Substitutions in a minibinder against a Hyphomicrobiales antitoxin

The starting design is a 65-residue helical minibinder that lies against the C-terminal part of its target, an antitoxin from Hyphomicrobiales (possibly a single domain of it). Every structure here is a computed model, and every binding outcome is a prediction drawn from such models.

Target: MVEFAQSPDVVRLAAVARLFGGTSTFRKMPRSPLEAHEILLHGLPSKALLHFVDNLVFLRWDDSFAKAIGMSHRTYQRHTAENTGQLNSEQSGRAWKLAEILTKATSIFGSKDEAEQWLERPAIGLDQRKPIDLLATPAGVELVEDFLARLEYGVYA

Starting binder: EEPNYSDEELLRRFFRLYAGAPSEDLKELAARFKALIERINNPKVKKRLQRFYDEEILPYLERLQ

Structure prediction before any mutation:
Amino acid sequence: MVEFAQSPDVVRLAAVARLFGGTSTFRKMPRSPLEAHEILLHGLPSKALLHFVDNLVFLRWDDSFAKAIGMSHRTYQRHTAENTGQLNSEQSGRAWKLAEILTKATSIFGSKDEAEQWLERPAIGLDQRKPIDLLATPAGVELVEDFLARLEYGVYA
Amino acid sequence: EEPNYSDEELLRRFFRLYAGAPSEDLKELAARFKALIERINNPKVKKRLQRFYDEEILPYLERLQ
């Protein structure tokens, strides 16, 4: 019987899901990009977003964060007050992408605290822009992802 | 004065330095990068990190001078 080894993508998916509360949020942890896609299409629960934000040390909810996930401050306040809703699929996908970037940066920089600080500071390799500000658009996301890919594969590979 | 860091920890420190804002003295910053590269034990890792510095970091630092 052929056994399949867990891919690095599965390990990263689990780490991302844990940022949203893991098994306290998801009845079944996503084990593939397709399973993650299904979760995001349905919409992340409010408690997932609240868990994610509540466990940040240096990042916090502000204008840059709101733009990165495509959610107004008023909508965010409703989620904090009610805690029973869902994000729409676009907000869910963008929140997930931010968590993916945070997860990869955590591996590269050695800790979540360092990765959060990187997101908030102007970066040499990103034209002195804060990475969190670049996440407001798909083009900016590509710049951030390309930056992290260069670090990961240019030196660690 | 400095702990005897593993190559993995040296890489993390190098990337933390690179990810930081360039608010420091540029000559001091360049010296700190070079010092970290020199401490790498594995010659393949050192060569890759030196190439990364030469291609990604040094051109940027030269523009700021």

The binder's first helix sets L11, R12, F15, R16, Y18 and A19 against a largely hydrophobic target surface that includes F109, W118, F147, L151 and V155. Binder P22, in the following loop, meets target I124 and Q128. From the third helix, L49 and F52 cover target V155, E56 forms a salt bridge with target R150, and Y60 rests on target I124.

1. Problem: Is the binder with Y18F and A21K predicted to be weaker or stronger? Solution: Weaker. Binder Y18 lies against target I124, G125, F147 and L151, while A21 only grazes target P122. The variant loses a hydroxyl, gains a long charged side chain and cannot be placed reliably. Either substitution could be responsible, and neither is kept.

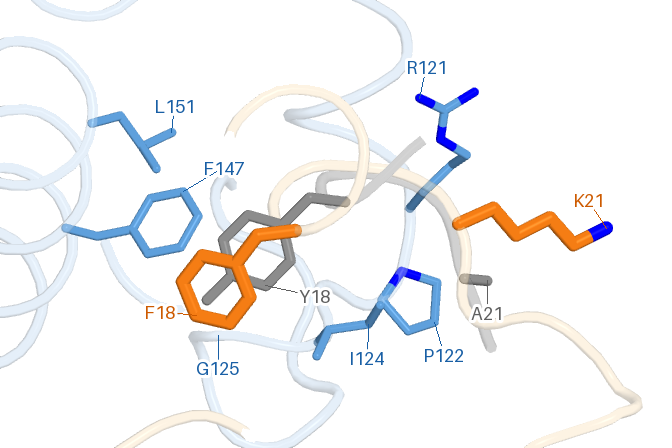
Y18F and A21K near target P122, I124, F147 and L151, with old side chains gray, new ones orange and target residues blue. The close-ups each come from a single predicted structure, whose polar contacts are dashed; a bond that most other predictions lack is treated as absent in the text.

2. Problem: True or false: compared with the running best, A19L changes predicted binding very little. Solution: False; it deteriorates. Binder A19 fits its methyl group against target F109 and W118. With leucine the model finds no dependable arrangement, which suggests too little room beside these rings. Alanine stays.

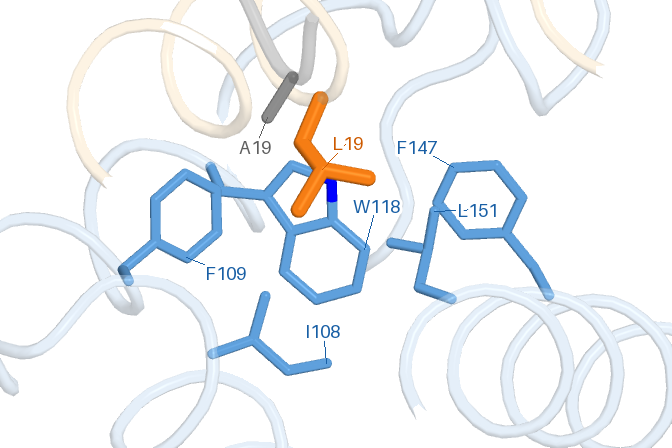
A19L with target F109, W118, F147 and L151.

3. Problem: R12M with A19F: keep, cut or indifferent? Solution: Cut; predicted binding worsens greatly. Binder R12 lies along target F109 and G110, and the variant has no trustworthy placement. A ring at position 19 probably crowds the space that seems too tight for leucine, though the loss of arginine may contribute.

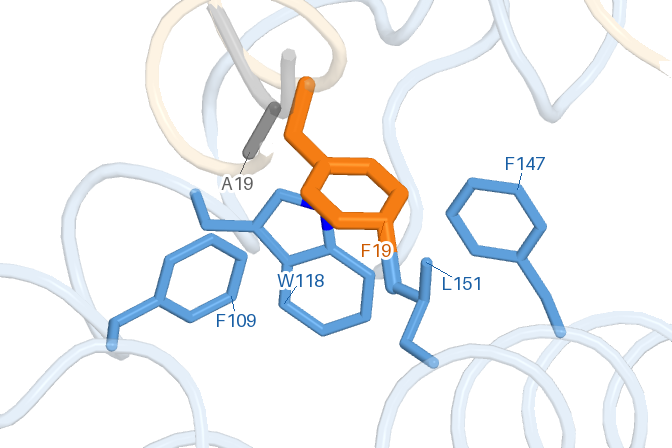
A19F with target F109, W118, F147 and L151.

4. Problem: Is the G20S variant expected to bind more strongly or more weakly than the running best? Solution: Neither; it is about on par. Binder G20 brushes target R121, P122 and I124. Serine brushes only R121, and binder P22 loses contact with I124. The loop seems to tolerate a small side chain without profiting from it, so glycine remains.

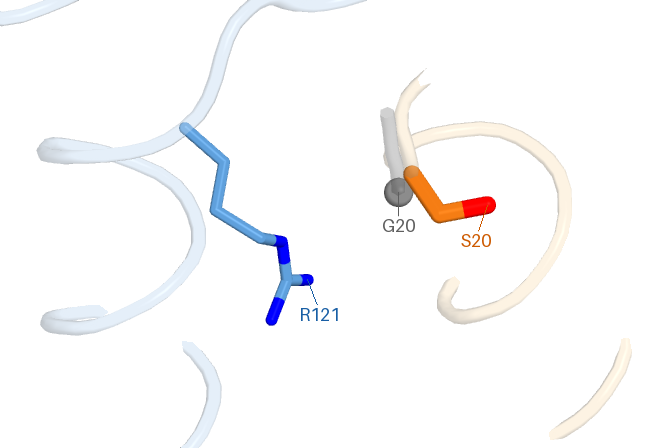
G20S beside target R121.

5. Problem: Do R12L and L29M make the modelled association less stable? Solution: Yes, it becomes less stable. Binder R12 contacts target F109 and G110, whereas L29, in the second helix, scarcely reaches target I124. The variant's position on the target is uncertain. Arginine's long stem and charged tip may suit this edge better than leucine does, but the effects cannot be separated. Both substitutions are dropped.

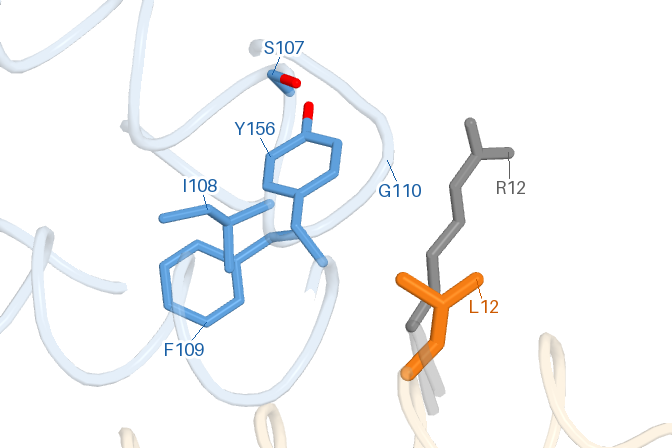
R12L with target I108, F109, G110 and Y156.

6. Problem: Does Y60N tend to improve or spoil predicted binding? Solution: It improves it. Asparagine touches target I124, as tyrosine does, while target Q128 exchanges binder P22 for binder L64 as its partner. The smaller side chain may let the end of the third helix settle closer, although the contacts do not establish that. This variant becomes the running best.

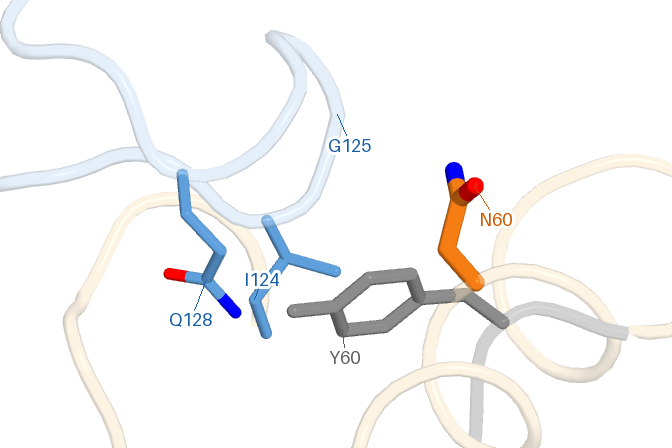
Y60N with target I124, G125 and Q128.

7. Problem: With L11Q and A19G, is the binder predicted to be weaker or stronger? Solution: Neither. Binder L11 rests on target V155, whereas glutamine only skims G154 and V155. Glycine at 19 keeps faint contact with target F109, W118 and their neighbours. Binder L61 gains target I124, while binder F15 loses I108 and F52 loses R150. Shrinking position 19 appears easier to accommodate than enlarging it, but the running best is unchanged.

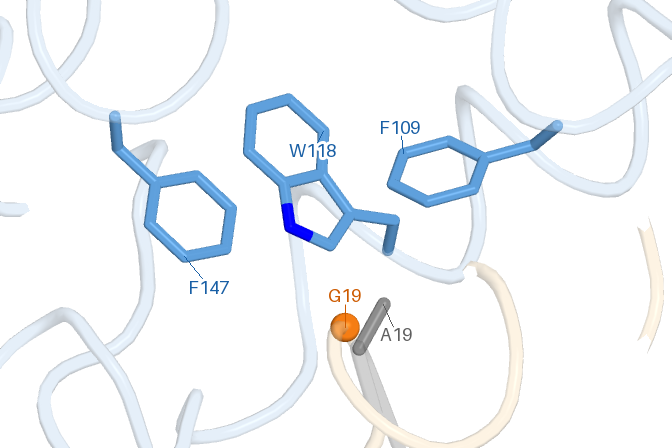
A19G with target F109, W118 and F147.

8. Problem: True or false: F15W with R16K has little effect on predicted binding. Solution: False; it deteriorates sharply. Binder F15 sits among target I108, F109, L151 and V155. Binder R16 hydrogen-bonds to the backbone of target F109 and lies against E114. Tryptophan may be too large, and lysine may fail to reproduce arginine's hydrogen bonding, but no reliable complex emerges to distinguish these ideas. Both are discarded.

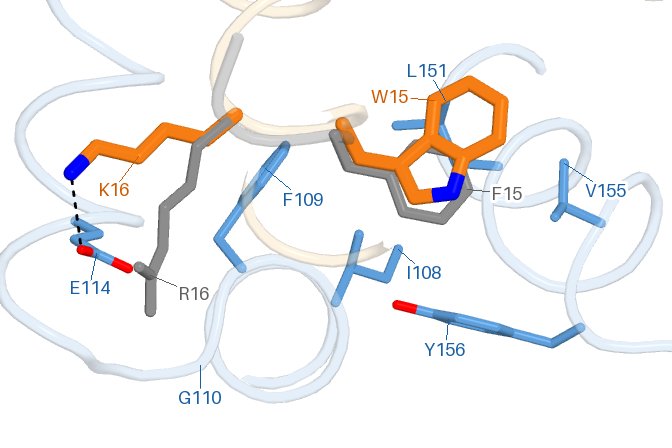
F15W and R16K with target I108, F109, E114, L151 and V155.

9. Problem: What is the call on F15I with R48F: keep, cut or indifferent? Solution: Cut; predicted binding is far worse. Isoleucine puts branched bulk close to the backbone at position 15, which faces target F109 and L151. Phenylalanine at 48 lacks the side-chain donors with which binder R48 can bond to the backbone of target A157. Either could explain why the variant has no convincing placement.

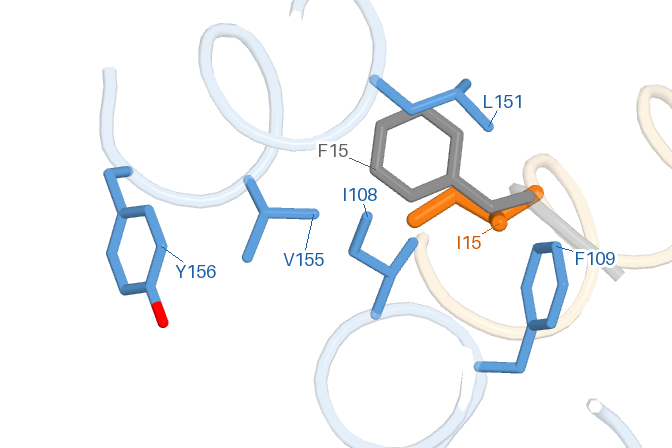
F15I with target I108, F109, L151 and V155.

10. Problem: Is the F15A variant a stronger or weaker predicted binder than the running best? Solution: Much stronger. Alanine retains target F109 and L151 but gives up I108 and V155. Around it, binder F14 now reaches target V155, binder R48 hydrogen-bonds to the V155 backbone, and binder F52 trades target R150 for G154. The ring at 15 probably holds the surfaces apart, a reading consistent with the tryptophan and isoleucine variants. A side chain can touch many residues and still hinder the overall fit. F15A joins Y60N in the running best.

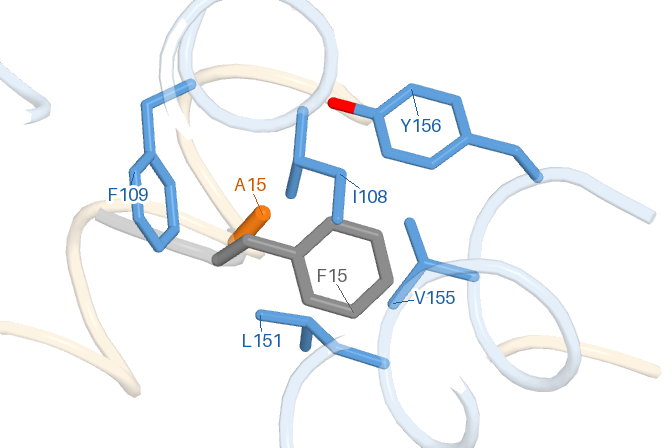
F15A with target I108, F109, L151, V155 and Y156.

11. Problem: Does R16E make the modelled association less stable? Solution: Yes, stability falls. Binder R16 hydrogen-bonds to the backbone of target F109 and lies against E114. Glutamate loses that bond and hardly touches either residue, and its negative charge probably repels E114. Binder A15 gains target Y156, but binder R12 loses G110. Arginine is retained.

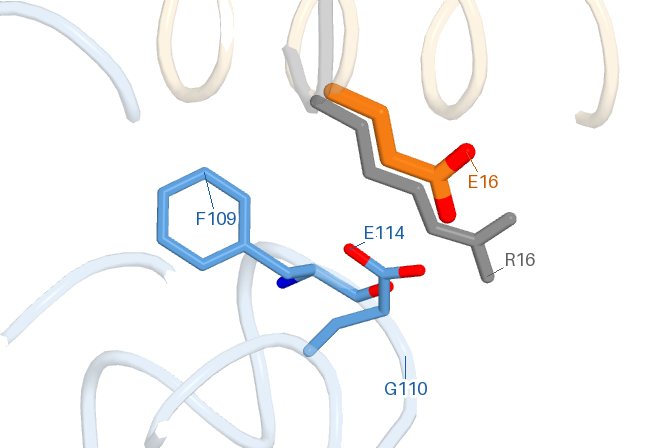
R16E with target F109, G110 and E114.

12. Problem: Does N4S tend to improve or spoil predicted binding? Solution: It seems to do neither. Position 4 lies in the binder's N-terminal loop, where neither asparagine nor serine has lasting contact with the target. A polar exchange away from the interface plausibly matters little, and it is not adopted.

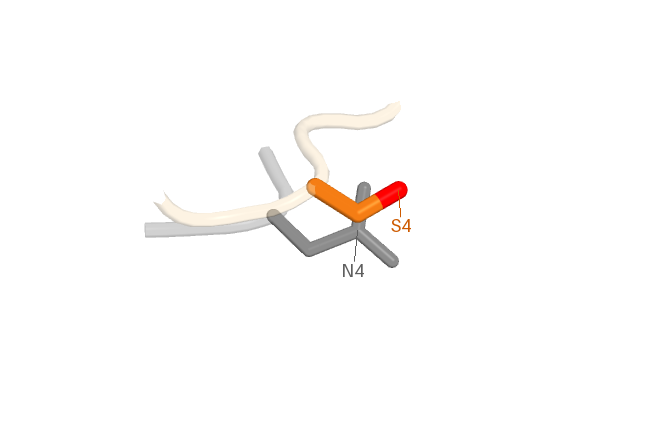
N4S, with no target residue close enough to be drawn.

13. Problem: Weaker or stronger in the prediction: the binder with R16G and R48Y? Solution: Far weaker. Glycine at 16 loses the hydrogen bond to target F109 and the contact with E114, and may also loosen the helix. Tyrosine at 48 exchanges arginine's bond to the target V155 backbone for one to the R150 backbone, and lies against Y153 and G154. Binder Y18 gains target G125 and F52 regains R150, but binder L11 loses Y156 and R12 loses G110. The new contacts evidently do not compensate, and both arginines stay.

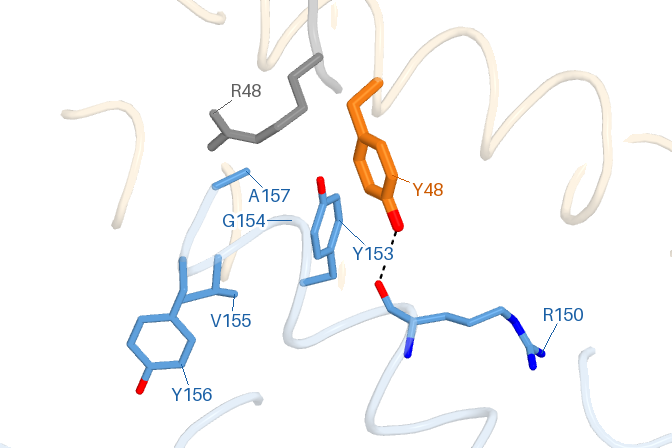
R48Y with target R150, Y153, G154, V155 and A157.

14. Problem: True or false: R12V with Y18K leaves predicted binding nearly unchanged. Solution: False; it deteriorates greatly. Binder R12 contacts target F109 and G110, and binder Y18 contacts target F147. The variant cannot be positioned with confidence. Valine is short and a poor helix former, while lysine brings charge to a hydrophobic patch near target R150, so either may be costly. Neither is carried forward.

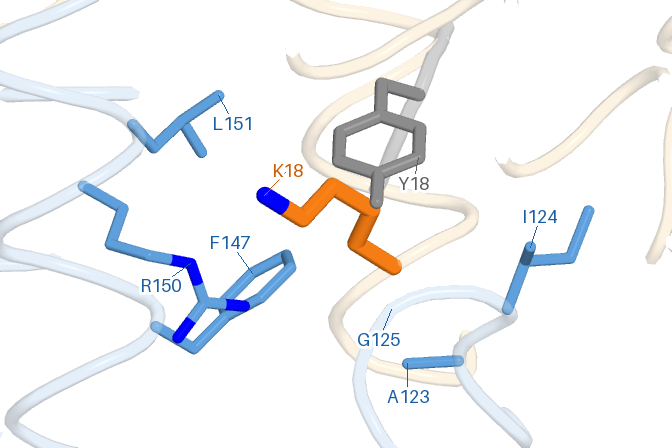
Y18K, laid onto the earlier design's pose, with target I124, G125, F147, R150 and L151.

15. Problem: Y18L with N60M: keep, cut or indifferent? Solution: Cut; predicted binding worsens greatly. Leucine at 18 keeps target F147 and adds L151, and methionine at 60 keeps target I124 and adds G125. Binder L61 loses I124. These contacts do not explain so large a drop, and neither substitution can be blamed alone.

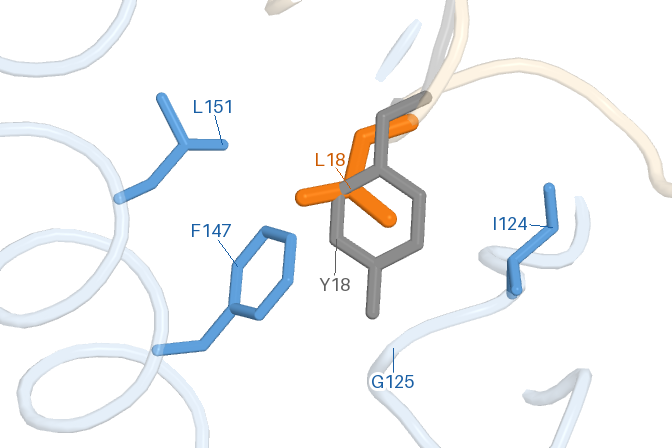
Y18L with target I124, G125, F147 and L151.

16. Problem: Is the variant with L11M and A21P expected to bind more strongly or more weakly than the running best? Solution: More strongly. Methionine covers target V155 and Y156, as leucine does. Binder A21 merely grazes target I124, whereas proline nestles against R121 and P122. Binder R16 gains a salt bridge with target E114, Y18 reaches G125 and A19 reaches F147, while binder L64 loses I124. Proline may stiffen the loop in a useful shape, but the credit belongs to the pair. Both are kept.

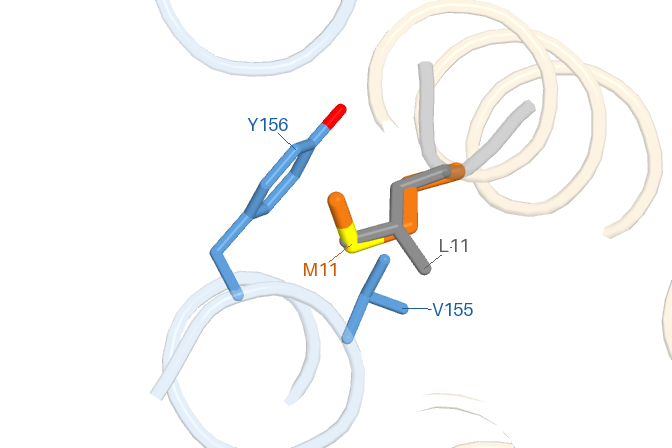
L11M with target V155 and Y156.

The best design overall carries L11M, F15A, A21P and Y60N. Its interface is modelled with confidence, and it is predicted to bind far better than the starting design.

Final binder: EEPNYSDEELMRRFARLYAGPPSEDLKELAARFKALIERINNPKVKKRLQRFYDEEILPNLERLQ

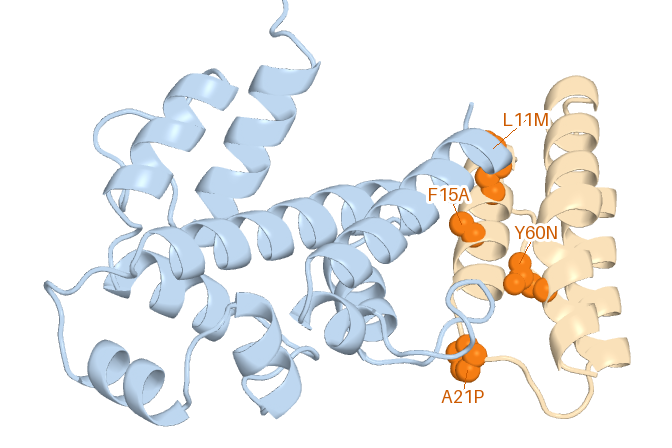
The final complex, with the target pale blue, the binder pale orange and side chains that differ from the start as orange spheres.

The predictions favor a first helix that can lie close to the target's hydrophobic surface. That means small side chains at binder positions 15 and 19, with alanine at 15 facing target F109 and L151, and alanine at 19 facing F109, W118 and F147. Larger hydrophobic residues belong around them: binder M11, F14, L49 and F52 surround target V155, and Y18 meets target I124, G125 and F147.

At the edges, the models favor arginine at binder position 16, which bonds to the target F109 backbone and pairs with E114. They also retain binder R48 at the target V155 backbone, E56 opposite target R150, and R12 beside target F109 and G110. Binder G20, P21 and P22 follow the target loop from R121 to Q128, with a backbone hydrogen bond between G20 and target I124. Asparagine is preferred to tyrosine at binder position 60, while nearby L61 and L64 meet target I124 and Q128.

The predictions argue against bulk at binder positions 15 and 19 and against negative charge at 16. Every variant that replaces R12, Y18 or R48 also fares worse, but each carries a second substitution, so the case for keeping those residues is less certain.